Target sequence, 5-formyltetrahydrofolate cyclo-ligase from Pseudomonadota: MDKKSERARVLKERNALSTAKRGELNHALCSFLSDFLDSVKVQTIGAFLPIGSEPDISEVLKNWLRAGAARQVFLPVTEGKTMRFAFWDPAKPLKIGRFSVPEPTSDLFSEPPLLLVPCVALNKQGYRLGYGAGYYDRYLAACAEKPFTVGICFSEFCGLDFEAQTFDAKLNAVISDSGFSRF

Starting sequence of the 70-residue minibinder: QSSSAFLSSEEYRRVRRLMEEFIDRYAVPGGSRGDVVFIYDQFAAFLEKHGIDYNAAFRVIAEIVRERRQ

A model of the two together, with the target as the first chain:
């Protein structure tokens, strides 16, 4: 079974989670993420706001920002095949970018030392299965100094058996509803 | 339901002492990519040495950090 079929299967299953089950998994994941973010010393992170059935980490990000005046969150902005991370002010409206993804309007960009990376799935070796457009893979390949990367994924879609390809990004760690794991 | 990181009172005190030791010994100023990778490599080695689960460690560190901000 190829990655395209595995992606489609996982998205179907993730979309089919009941509201109650999704809430339960999301709460557990966010609890682990909150503890992780409060344990790190960095003041600048790259993250994401959820689309579709992705884990919703938005409240964790807002709480982290409120707890430290020097803290900054950067969100992805795409232009053509290029992705960059733009400063997010939660008090300001987002614009709708490509693929109906909300994007900040700020022109302040950064290469954050820590990235929270949305994953459709992860294999046992820490290779990410994304939406197929390759934005994170290209971004990470272009970084002169690699960030510490933490995949965000429900645990039932971690540890899968799909094989990585040459261009697939390998992540440093994952946070799921089962906690933190390092690759 | 209880998480996999549940600790008895004695184990909590042990883990807390060790996390304070780690924070004080290996504290690195934030912001550098090299610093983040280095600190997590040292953290992994420290946790393995003392038989501490990551989730317990992060919970306790986060607690210490939150207390020190007050």
């Amino acid at each position: 079974m190829d990655k395209k079929s595995e992606r489609a299967r996982v998205l179907k299953e993730r979309n089919a989670l009941s509201t109650a089950k999704r809430g339960e998994l999301n709460h557990a994941l966010c609890s682990f993420l909150s503890d992780f973010l409060d344990s790190v010393k960095v003041q600048t992170i790259g993250a994401f706001l959820p689309i579709g059935s992705e884990p919703d980490i938005s409240e964790v990000l807002k709480n982290w920002l409120r707890a430290g005046a020097a803290r900054q969150v950067f969100l992805p902005v795409t232009e053509g095949k290029t992705m960059r991370f733009a400063f997010w002010d939660p008090a300001k409206p987002l614009k709708i970018g490509r693929f109906s993804v909300p994007e900040p309007t700020s022109d302040l960009f950064s290469e954050p030392p820590l990235l929270l990376v949305p994953c459709v799935a992860l294999n046992k070796q820490g290779y990410r299965l994304g939406y197929g457009a390759g934005y994170y893979d290209r971004y990470l390949a272009a970084c002169a100094e690699k960030p510490f990367t933490v995949g965000i994924c429900f645990s039932e879609f971690c540890g899968l058996d799909f094989e990585a390809q040459t261009f697939d990004a390998k992540l440093n760690a994952v946070i799921s509803d089962s906690g933190f794991s390092r690759f | 339901q209880s998480s996999s990181a549940f600790l008895s009172s004695e184990e909590y005190r042990r883990v807390r002492r060790l996390m304070e030791e780690f924070i004080d010994r290996y504290a690195v100023p934030g912001g550098s990519r090299g610093d983040v990778v280095f600190i997590y490599d040292q953290f992994a080695a420290f946790l393995e040495k003392h038989g501490i689960d990551y989730n317990a460690a992060f919970r306790v560190i986060a607690e210490i950090v939150r207390e020190r901000r007050q």

The site on the target combines a helix bearing F32, D35, F36, D38 and S39, strand residues F148, F180 and R182, and neighbouring loops. It offers aromatic surface with charged groups nearby. The binder meets it through helix 2 (R33, V36, Y40, D41) and helix 3 (Y54 to R66). All structures and effects described here come from computational prediction, not measurement.

## Variant 1: F58M and R66Q

Binder F58 rests against target D35, F36, S39 and F180, while binder R66 forms salt bridges with D35 and D38. Changing both gives a large predicted loss, with no reliable placement of the binder. Losing the ring, the charge or both could be responsible. The starting sequence remains the working design.

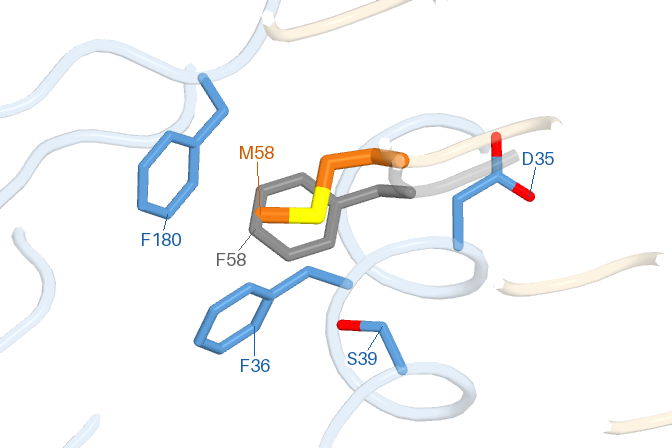
F58M beside target D35, F36, S39 and F180, with the old side chain gray, the new one orange and target residues blue. These views use one predicted model apiece and draw its polar contacts as dashes; the text follows the consensus of the predictions, so the two can differ.

## Variant 2: Y54F, N55Q and A62L

Binder Y54 lies on target F180 and R182, N55 touches F32 and G179 and hydrogen-bonds to the F180 backbone, and A62 sits against D35 and D38. The variant is expected to be a much weaker binder and is dropped. Its position on the target is uncertain. Glutamine may overreach the backbone bond, or leucine may crowd the aspartates.

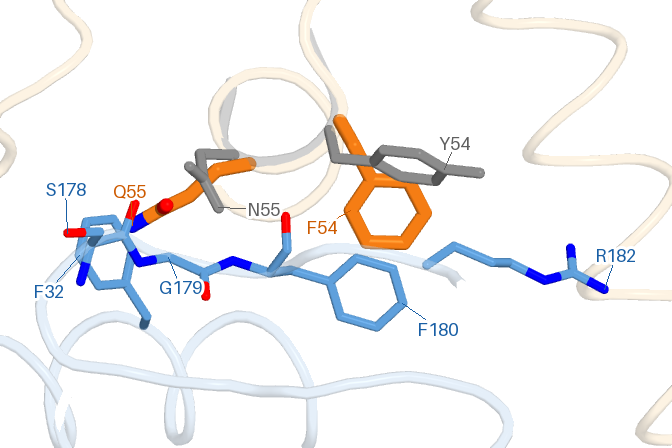
N55Q and Y54F laid onto the earlier design's pose, with target F32, S178, G179, F180 and R182.

## Variant 3: F58G

This change removes the binder side chain that spans target D35, F36, S39 and F180. It is predicted to weaken binding greatly and is not kept. No dependable complex emerges, probably because glycine leaves the aromatic patch uncovered and also favors helices poorly.

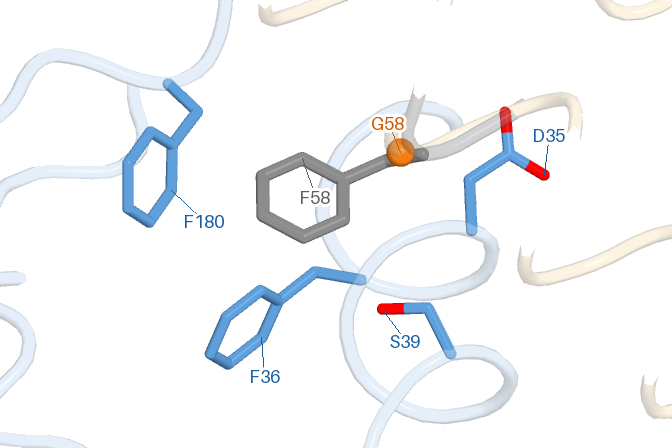
F58G laid onto the earlier design's pose, with target D35, F36, S39 and F180.

## Variant 4: Y26M, V36I and V65N

Binder Y26 has no persistent target contact, V36 touches target F148, and V65 only grazes D38. Together the changes give a predicted gain and become the working design. I36 reaches V42 as well as F148, and N65 hydrogen-bonds to the backbone of D38 and S39, although binder R66 loses its salt bridge to D35. M26 stays off the interface. Either the added nonpolar contact or the new bonds could explain the gain.

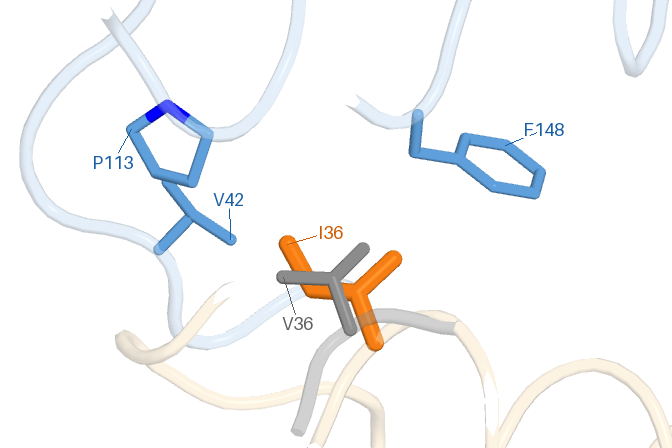
V36I with target V42, P113 and F148.

## Variant 5: Q1F, R33H and R69A

Binder R33 hydrogen-bonds to the backbone of target E111 and E145, touches P113 and pairs with the charge of E145. R69 lies near the like-charged target R71, and Q1 has no lasting contact. The set is predicted to be harmless but brings no gain, so the working design stands. H33 bonds to the E111 and P112 backbone and lies along the loops, perhaps offsetting the lost salt bridge. F1 and A69 make no regular contact.

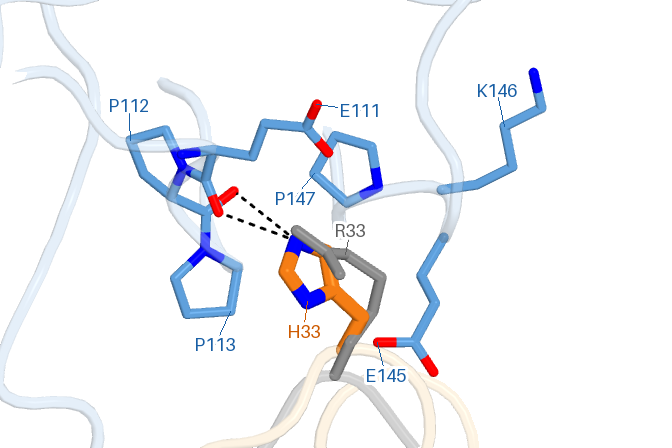
R33H with target E111, P112, P113, E145, K146 and P147.

## Variant 6: R33Y

Tyrosine replaces the binder arginine that engages target E111, P113 and E145. The change is predicted to be harmful and is set aside. Y33 lies against K146, P147 and F148, which apparently does not make up for the lost polar bonds in this setting.

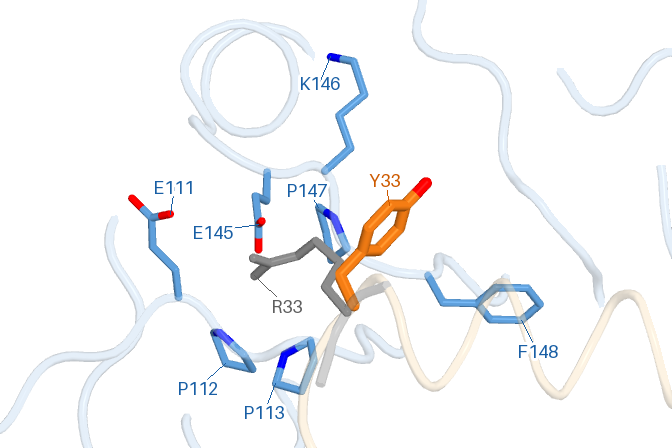
R33Y with target E111, P112, P113 and E145 through F148.

## Variant 7: N55K and F58I

Binder N55 bonds to the target F180 backbone and touches F32 and G179, while F58 covers D35, F36, S39 and F180. The pair is predicted to weaken binding and is not retained. K55 keeps only F32, and I58 no longer reaches S39. Either loss may outweigh a new salt bridge between binder R69 and target D38.

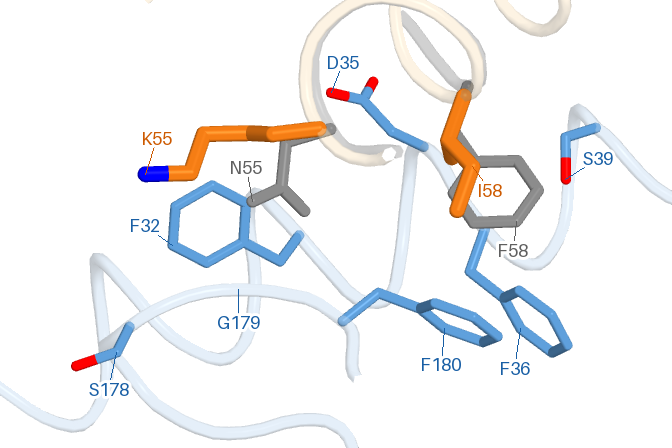
F58I and N55K with target F32, D35, F36, S39, S178, G179 and F180.

## Variant 8: Y54E

Binder Y54 lies across target F180 and R182. Glutamate here brings a predicted loss, so tyrosine stays. E54 still touches F180 and forms a salt bridge with R182, while binder F58 loses contact with D35. A broad ring probably suits this surface better than a charge does.

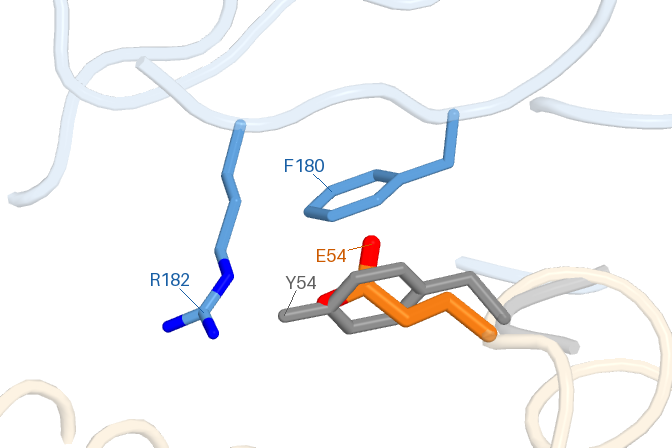
Y54E with target F180 and R182.

## Variant 9: F58Y and R59I

Binder F58 sits among target D35, F36, S39 and F180, and R59 leans on D35. The variant is expected to be a far weaker binder and is discarded. With no trustworthy pose, the cause is open: the added hydroxyl may not fit, or isoleucine may be a poor neighbour for aspartate.

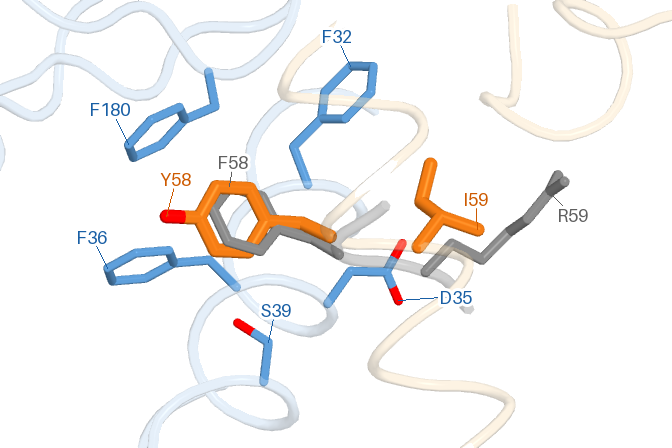
F58Y and R59I with target F32, D35, F36, S39 and F180.

## Variant 10: R33Y and Y40L

Binder R33 engages target E111, P113 and E145, while Y40 touches F148 and both contacts and hydrogen-bonds to R182. The combination is predicted to strengthen binding and becomes the working design. Y33 lies on K146, P147 and F148, and L40 keeps F148. Binder V37 now reaches F148, N55 bonds to the S178 backbone, and the F58 backbone bonds to S39, though the Y54 contact with R182 and the N55 contact with G179 lapse.

Because R33Y alone is a predicted loss, Y40L makes the difference, at least alongside Y33. The smaller leucine may let both helices settle more closely.

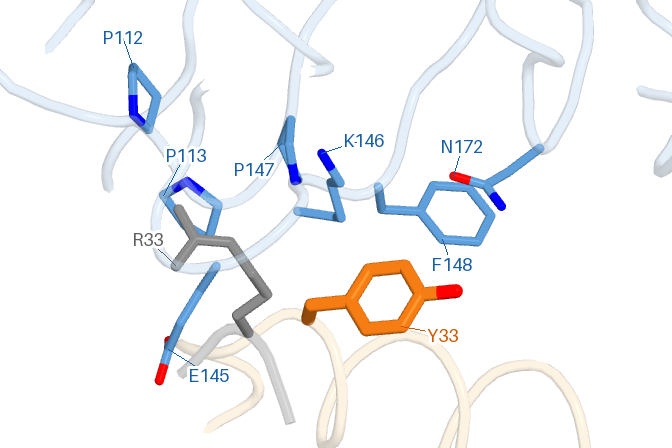
R33Y with target P112, P113, E145 through F148, and N172.

## Variant 11: R59K

Binder R59 rests on target D35. Lysine leaves predicted binding about the same, and arginine is retained. K59 only brushes D35, suggesting that close contact matters little here while the positive charge remains.

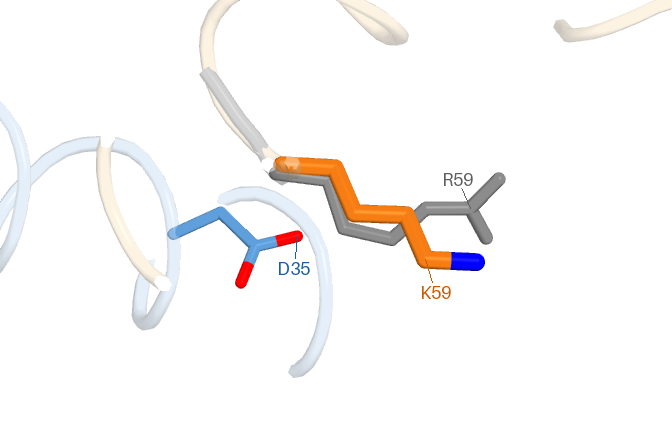
R59K with target D35.

## Variant 12: I61L

Binder I61 contacts target S39. Leucine is predicted to be helpful and joins the working design. L61 touches the same residue, but binder L40 gains F36, Y54 regains R182, and the A62 backbone bonds to S39. Leucine favors helices and is unbranched near the backbone, so it may improve the overall seating.

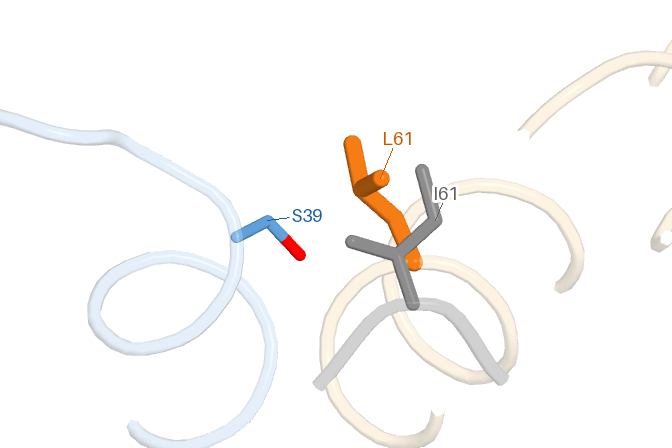
I61L with target S39.

## Variant 13: S2Q, N55M and A62N

Binder S2 has no regular target contact. N55 touches target F32 and bonds to the S178 and F180 backbone, while A62 sits against D35 and D38 and bonds to S39 through its backbone. The result is a large predicted loss, and the working design is unchanged. M55 touches F32, D35 and G179, but its side chain cannot replace the bonds. N62 bonds to the D35 and S39 backbone, yet binder F58, L61 and N65 each lose an interaction with that helix. A larger residue at 62 may push the helices apart, though its effect is not isolated.

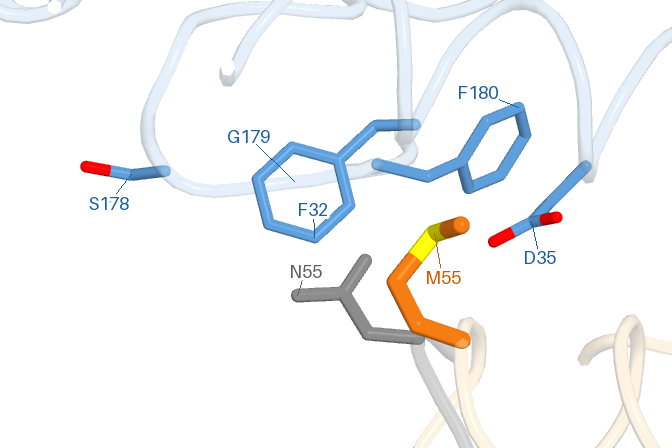
N55M with target F32, D35, S178, G179 and F180.

## Variant 14: G34A, L40F and L61H

Binder G34 lies off the interface. L40 contacts target F36, V40 and F148 and bonds to R182 through its backbone, and L61 touches S39. These changes are predicted to weaken binding sharply and are not adopted. F40 shifts to F148, F180 and R182, and H61 hydrogen-bonds to S39. The contacts that V37, N55 and F58 gained in variant 10 disappear, consistent with a ring at 40 being too bulky, although the other changes may contribute.

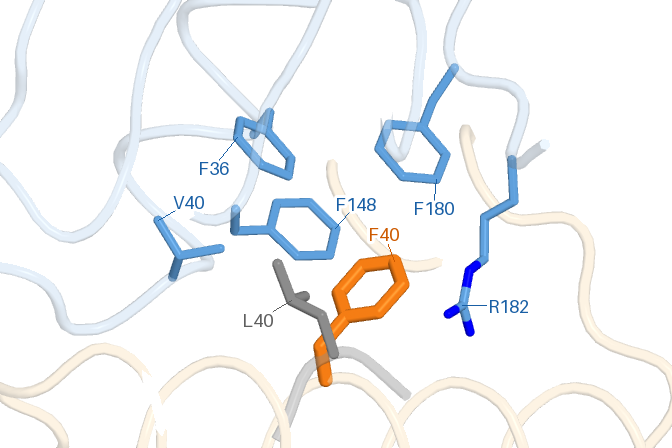
L40F with target F36, V40, F148, F180 and R182.

## Variant 15: N65D

Binder N65 hydrogen-bonds to target K41 and to the backbone of D38 and S39. The aspartate variant is expected to be a weaker binder, so asparagine stays. D65 forms a salt bridge with K41 but loses the backbone bonds, and binder A62 and R66 no longer rest on D38. Aspartate cannot donate to backbone carbonyls, and its charge probably repels D38.

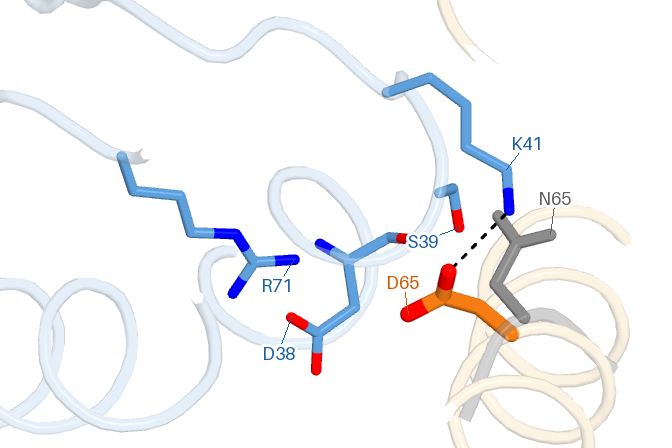
N65D with target D38, S39, K41 and R71.

## Variant 16: A44E

Binder A44 makes only glancing contact with target R182. Glutamate is predicted to be harmful and is left out. E44 forms a salt bridge with R182, and binder L40 now leans on that arginine, but L40 loses F36 and its backbone bond, and Y54 loses R182. The new pairing may draw R182 out of a better arrangement.

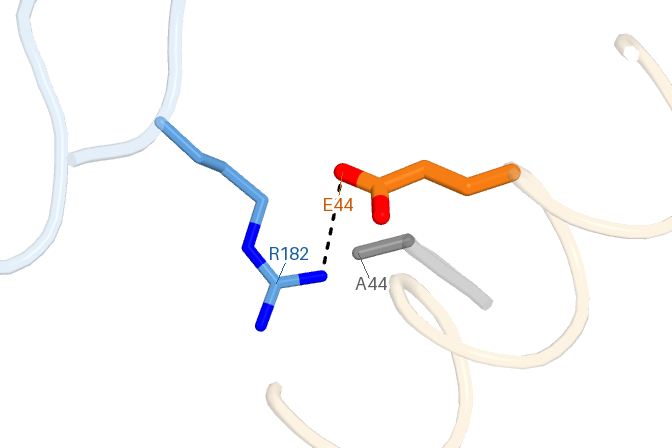
A44E with target R182.

## The final design and what the target favors

The best design is variant 12, carrying Y26M, R33Y, V36I, Y40L, I61L and V65N. Its interface is modelled confidently, and it is expected to be a much stronger binder than the start.

Final sequence: QSSSAFLSSEEYRRVRRLMEEFIDRMAVPGGSYGDIVFILDQFAAFLEKHGIDYNAAFRVLAEINRERRQ

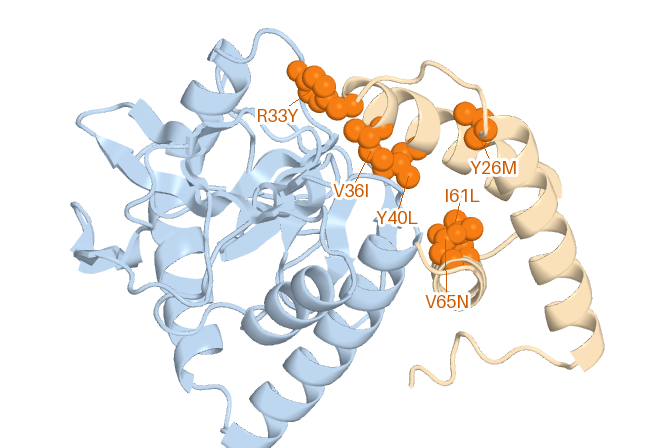
The whole final complex, with the target pale blue, the binder pale orange and side chains that differ from the start as orange spheres.

The predictions favor a nonpolar centre: binder F58 over target F36 and F180, Y54 across F180 and R182, and aliphatic residues at 36, 37 and 40 around F148. Leucine is preferred at 61, beside S39. Every variant replacing F58 is a predicted loss, though only glycine is tried alone.

Around this centre, the predictions favor neutral amides that bond to the target backbone, N55 at S178 and F180 and N65 at D38 and S39. The final design also keeps R59 and R66 by the target's acidic helix, and D41 paired with R182. Position 33 depends on context, and Y33 has no persistent contact in the final complex.

Acidic residues at 44, 54 and 65 are best avoided, since each gains a salt bridge yet weakens predicted binding. Rings at 40, larger residues at 62 and replacements of N55 also look unfavorable, although that evidence comes from combined changes.